Substitutions in a minibinder modelled against a DUF2283 domain protein

Target, a DUF2283 domain-containing protein from Candidatus Methanodesulfokores washburnensis: MVQKTDTLLKIDVEGLLRTIEERYRINIPRKVVMMDYDEETGSLFIKFMHEDIAEGEPTEDGLVIFHFSRNGDIVAVEITDISLL

Starting binder, 70 residues: QELLPLADVKVKYTPNSFRIEFDYDIASRVTRLEFEEDLRLRIFLRDGVLEIDLDASGEIESSRWRDYNQ

Computed backbone of the complex, before any changes:
Amino acid sequence: MVQKTDTLLKIDVEGLLRTIEERYRINIPRKVVMMDYDEETGSLFIKFMHEDIAEGEPTEDGLVIFHFSRNGDIVAVEITDISLL
Amino acid sequence: QELLPLADVKVKYTPNSFRIEFDYDIASRVTRLEFEEDLRLRIFLRDGVLEIDLDASGEIESSRWRDYNQ
Repeated sequence: MVQKTDTLLKIDVEGLLRTIEERYRINIPRKVVMMDYDEETGSLFIKFMHEDIAEGEPTEDGLVIFHFSRNGDIVAVEITDISLL
Repeated sequence: QELLPLADVKVKYTPNSFRIEFDYDIASRVTRLEFEEDLRLRIFLRDGVLEIDLDASGEIESSRWRDYNQ
């Protein structure tokens, strides 16, 4: 029997967050309150606090959207397609 | 059984997506997620792994916590 380990999805959350911090020179929280993954687009939304999002700021390369509270805290990051990072 | 209370984690699965919510008082550091063919979701946290078995409709059927030090 050929063992074909087909984990349908592996998401290295810590690795993605570290990549984002290095690429965009920003510090990202590590406590996660919600994550939402869409397989059709490969998008991953990671929320770090329950506060409402007031403003979204996409990166110039279009790979990530940073979501901020009214006070400028990072509430969430949205990765447009995790396969591109 | 040393399980996190199920009320502290909510999962909603559909064929094209999933959402994981943690209870606001126990927000956790998630390092890795794995989803397997048999509808098993593994949430790798700092201190252990939360393994969740989903039914065919995507609802939690059972869960178990495995501490890395046990």

The site comprised two stretches of the target, Thr5 to Glu14 and Arg30 to Glu40, together with His50. In the starting design, binder strand 2 paired with the second stretch through backbone hydrogen bonds from Phe18, Ile20 and Phe22. Binder strand 3 paired with the first through Thr31, Leu33 and Phe35. All structures and binding outcomes described here were computed, and none was measured. Each variant was compared with the reference, the best design up to that point, and substitutions are numbered on the binder.

Arg32Lys+Glu34Met, both in strand 3, lowered predicted affinity sharply. Binder Arg32 had only grazed target Ile11 and Val13, while Glu34 had rested against target Lys10. Methionine removed a negative charge beside that lysine, which may have mattered, but the variant could not be placed reliably on the target and the two substitutions were not separated.

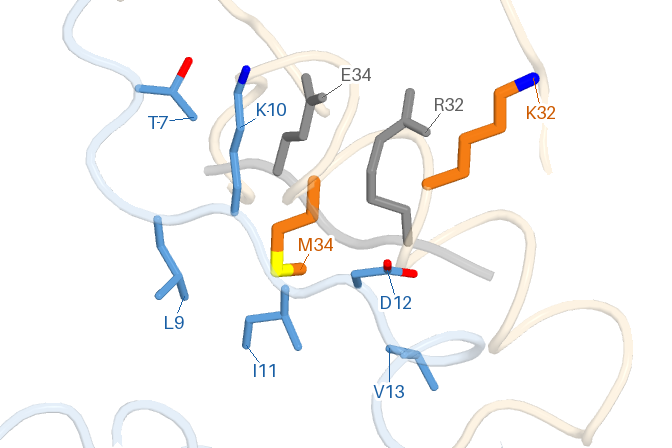
Arg32Lys+Glu34Met laid onto the reference pose near target Lys10, Ile11 and Val13, with old side chains gray, new ones orange and target residues blue. Here and below, any dashes link polar atoms that lie close in one sampled model; the text follows the consensus of the predictions, so the two can differ.

Ile20Val had a large negative predicted effect. Binder Ile20, in strand 2, had formed a backbone hydrogen bond with target Met35, and the valine variant had no dependable bound pose. Valine can make the same bond, so this contact did not explain the result. The missing methylene may have left a gap in hydrophobic packing.

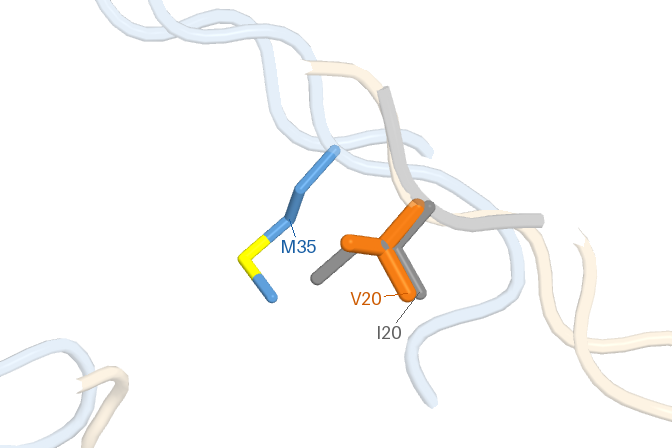
Ile20Val beside target Met35.

With Glu37Gly, predicted affinity fell steeply. Binder Glu37, in the loop after strand 3, had lain against target Asp6 and Leu8, and its replacement left the binding mode uncertain. Glycine removes the side chain and frees the backbone, either of which could have unsettled this end of the strand pairing.

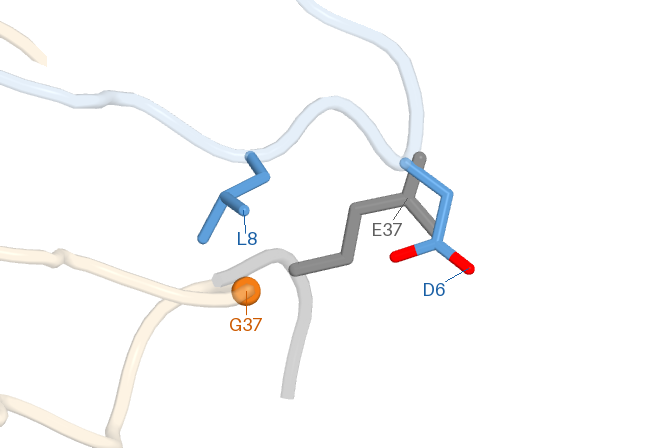
Glu37Gly with target Asp6 and Leu8.

For Ala27Gln+Phe35Trp, the predicted effect was negative. Binder Ala27 had lightly touched target Lys31 to Val33 from a loop, whereas glutamine made no lasting contact. In strand 3, Trp35 kept the backbone bond to target Leu9 but lost that to Leu8, and its packing moved from Leu8 to Leu9. Binder Phe18 lost its own packing on Leu9, although Ser28 and Glu37 gained hydrogen bonds. The larger ring may have crowded the region, but its effect was not isolated.

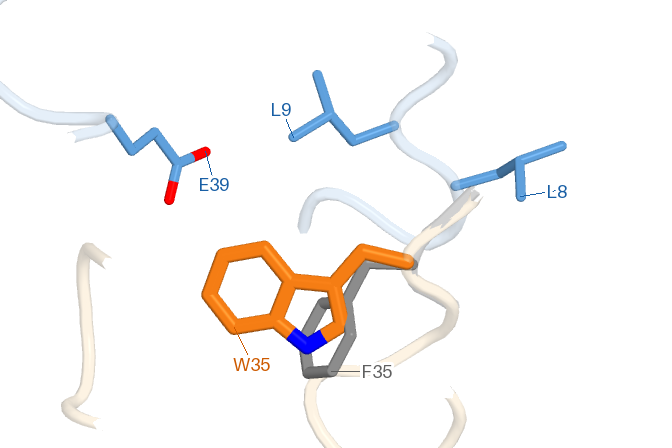
Phe35Trp with target Leu8, Leu9 and Glu39.

Phe18Leu raised predicted affinity greatly and became the reference. In strand 2, the phenylalanine had packed against target Leu9 and Tyr37 and formed a backbone bond with Tyr37. Leucine retained only the bond, so added contacts did not account for the gain. A smaller, more flexible hydrophobic side chain may have let the strands settle together more easily.

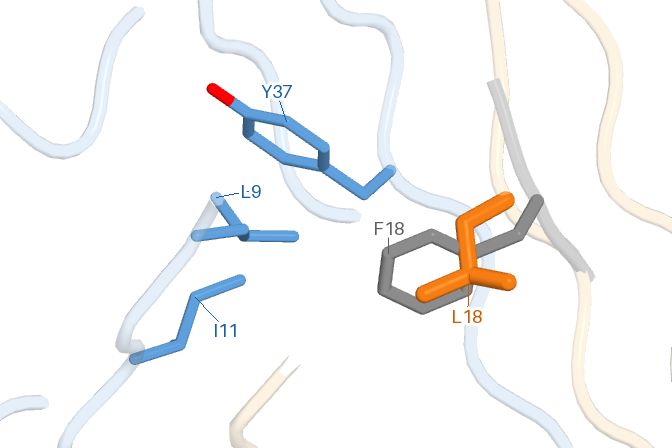
Phe18Leu among target Leu9, Ile11 and Tyr37.

Glu37Gly, now on the Leu18 background, again produced a large fall in predicted affinity. Here binder Glu37 had formed a backbone bond with target Asp6 and packed against Asp6 and Leu8, despite the like charge of the aspartate. The glycine variant yielded no trustworthy pose, so removing that repulsion brought no evident benefit.

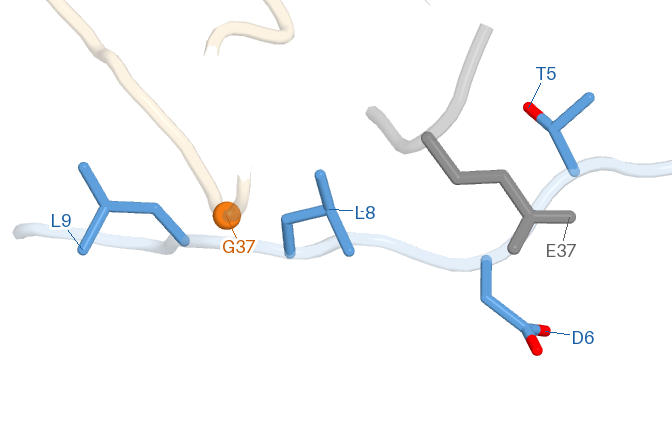
Glu37Gly laid onto the reference pose near target Asp6 and Leu8.

The predicted effect of Leu33Ala was strongly negative. Binder Leu33, in strand 3, had formed a backbone bond with target Ile11 and packed against both Ile11 and Met35, bridging the two stretches of the site. No reliable complex emerged with alanine, whose methyl group was probably too short to fill this hydrophobic space.

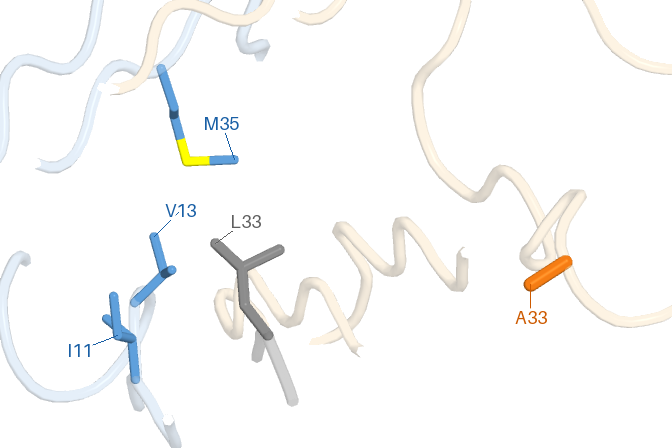
Leu33Ala laid onto the reference pose among target Ile11, Val13 and Met35.

Predicted affinity rose with Phe35Leu, which joined Leu18 in the reference. Like the phenylalanine, leucine formed backbone bonds with target Leu8 and Leu9 and packed against Leu8. These unchanged contacts offered no explanation, although the gain, taken with the earlier tryptophan variant, suggested that an aliphatic side chain fitted more comfortably than a ring.

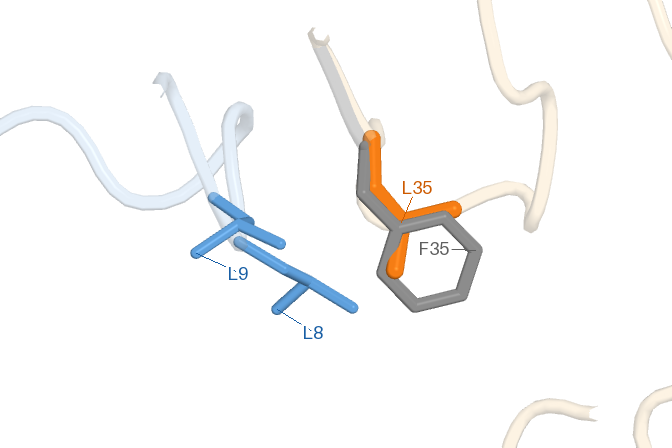
Phe35Leu beside target Leu8 and Leu9.

Tyr13Arg+Arg29Val left predicted affinity about level, and neither substitution was kept. In strand 1, binder Tyr13 had scarcely reached target Leu8 and Glu39, whereas arginine formed a salt bridge with Glu39. At loop position 29, valine gave up a salt bridge with target Glu14, avoided the like charges of target Arg18 and Arg30, and added packing on Lys31 to that on Arg30. Binder Leu35 also shifted from Leu8 to Leu9, and Glu37 lost its bond to Asp6. These gains and losses may have cancelled.

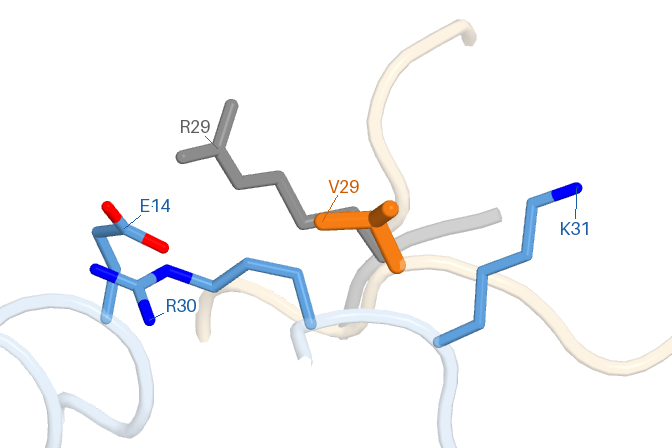
Arg29Val with target Glu14, Arg30 and Lys31.

Arg19His was essentially neutral for predicted affinity and was not adopted. In strand 2, the arginine had packed against target Met34 and Asp36 and formed a salt bridge with Asp36. Histidine stayed against Met34 and hydrogen-bonded to Asp36, suggesting that a polar partner could serve that carboxylate without a full positive charge.

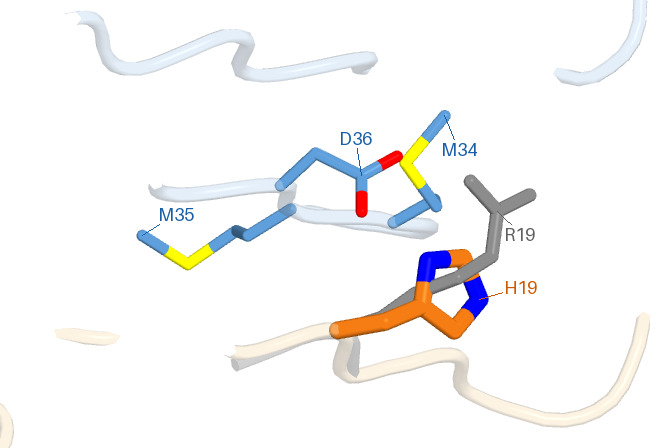
Arg19His with target Met34, Met35 and Asp36.

Glu37Asp made little difference to predicted affinity, so the glutamate stayed. The shorter residue exchanged the backbone bond to target Asp6 and the packing on Asp6 and Leu8 for hydrogen bonds with Thr7, while lying near the like charge of Asp6. Binder Tyr13 and Ser17 gained bonds to target Glu39 and Asp36, respectively, but Leu35 lost hold of Leu8 and Val30 of Val13. The interface appeared to rearrange at no net cost.

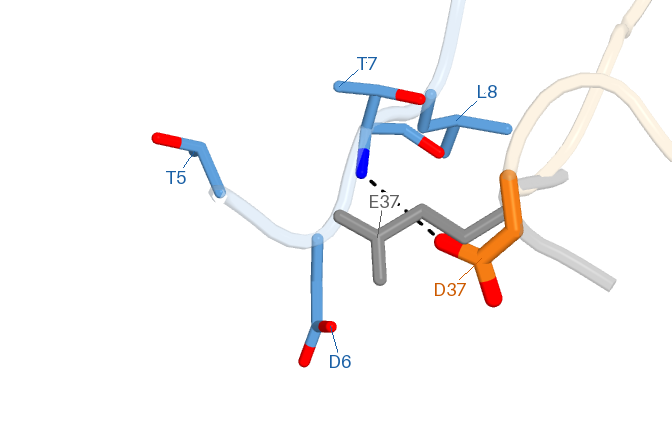
Glu37Asp alongside target Thr5 to Leu8.

Leu18Ala caused a large drop in predicted affinity. The backbone bond to target Tyr37 persisted, so the contacts did not reveal the cause. With leucine favored over both phenylalanine and alanine, this position appeared to need intermediate hydrophobic bulk.

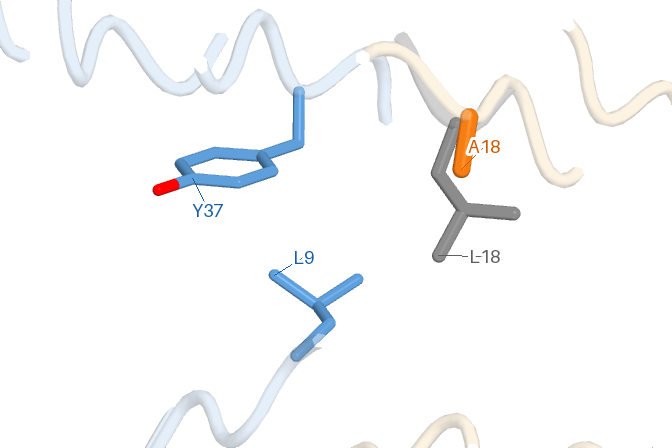
Leu18Ala with target Leu9 and Tyr37.

Under Leu33Glu, predicted affinity fell heavily. The bound arrangement, in which leucine had engaged target Ile11 and Met35, could no longer be modelled with confidence. Burying a carboxylate between those residues would be costly, and together with the alanine result this suggested a need for both size and nonpolar character.

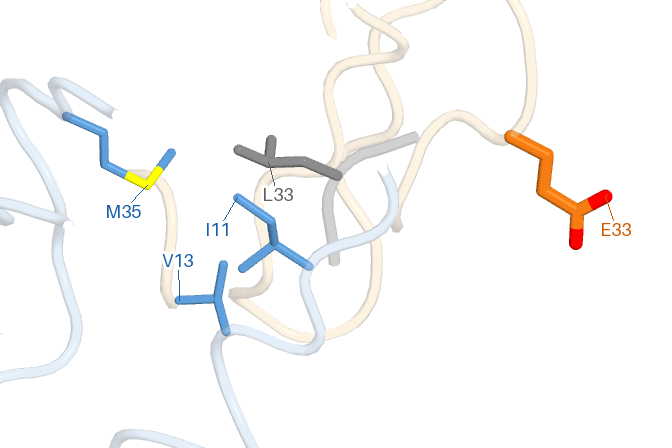
Leu33Glu laid onto the reference pose among target Ile11, Val13 and Met35.

Tyr24Asp+Asp67Pro had a positive predicted effect, and both substitutions entered the reference. At loop position 24, packing of tyrosine against target His50 gave way to a hydrogen bond from aspartate, a good acceptor for histidine. Position 67, in strand 6, made no sustained target contact before or after. Binder Ala27 gained packing on target Lys31 and a backbone bond to Val32, while Arg29 lost both its salt bridge with Glu14 and its proximity to two target arginines. Asp24 offered the more direct explanation, but an effect of Pro67 on the binder's fold could not be excluded.

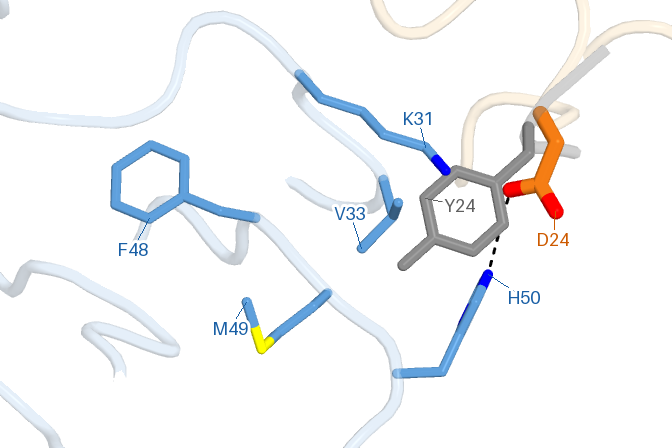
Tyr24Asp with target Lys31, Val33, Phe48, Met49 and His50.

Ala27Asp+Glu37Val reduced predicted affinity by a wide margin and gave no well-defined complex. Binder Ala27 had sat against target Lys31 and Val33 and bonded to the backbone of Val32, where a larger, charged residue may have fitted poorly. Valine replaced the glutamate that had contacted target Asp6 and Leu8, and its branching may have constrained that loop. The loss could not be assigned to either substitution.

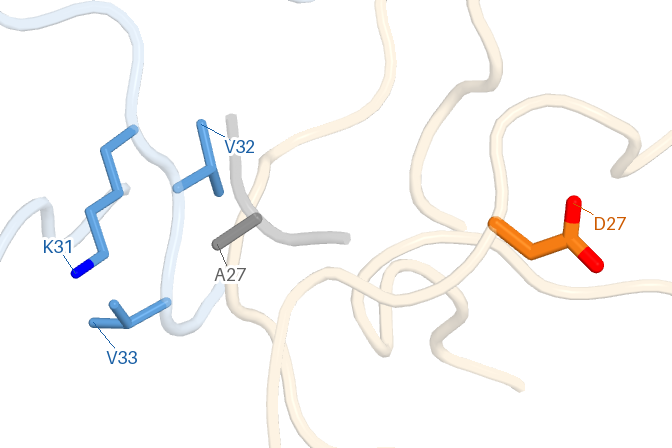
Ala27Asp laid onto the reference pose near target Lys31, Val32 and Val33.

Glu37Gly, applied to this reference, left predicted affinity about unchanged and was not retained. Glycine lost the packing on target Asp6 and Leu8 but preserved the backbone bond to Asp6. The contrast with its two earlier losses suggested that an interface strengthened elsewhere depended less on this side chain.

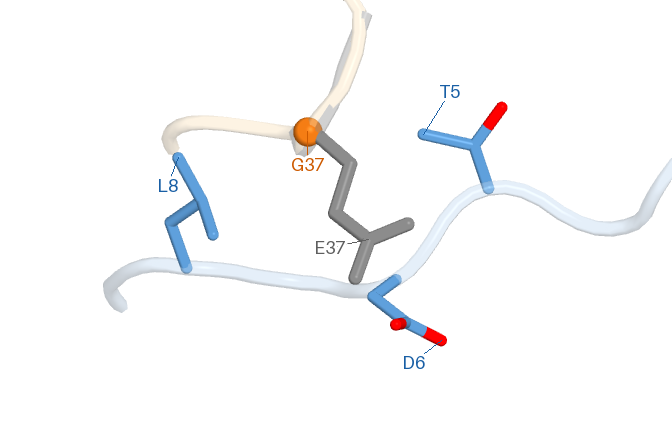
Glu37Gly with target Thr5, Asp6 and Leu8.

The best design overall carried Phe18Leu+Tyr24Asp+Phe35Leu+Asp67Pro. Its predicted affinity was far above that of the starting design, and its interface was modelled with confidence.

Final binder: QELLPLADVKVKYTPNSLRIEFDDDIASRVTRLELEEDLRLRIFLRDGVLEIDLDASGEIESSRWRPYNQ

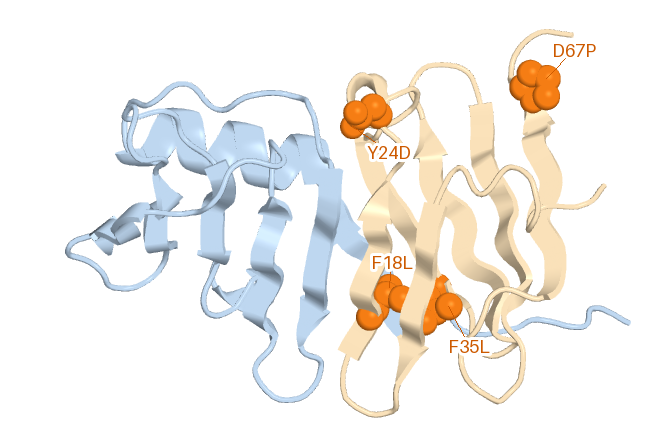
The whole final complex, with the target pale blue, the binder pale orange and side chains that differ from the start shown as orange spheres.

The predictions favored a binder that paired one strand with target Val33 to Tyr37 and another with Leu8 to Ile11, supported by aliphatic side chains of moderate size. They preferred leucine at binder position 18 near target Tyr37, at 33 against Ile11 and Met35, and at 35 against Leu8, with isoleucine at 20 opposite Met35. Around these, they accepted arginine or histidine at 19 for target Asp36 and favored aspartate at 24 for His50, the latter tested only with Pro67. Alanine at 27 and glutamate at 34 were the safer choices, though their replacements were only tested in pairs. Glutamate or aspartate served at 37, where glycine was tolerated only in the most improved background. The predictions argued against aromatic rings at 18 and 35, against trimming the leucines at 18 and 33 or the isoleucine at 20, and against an acidic side chain at 33.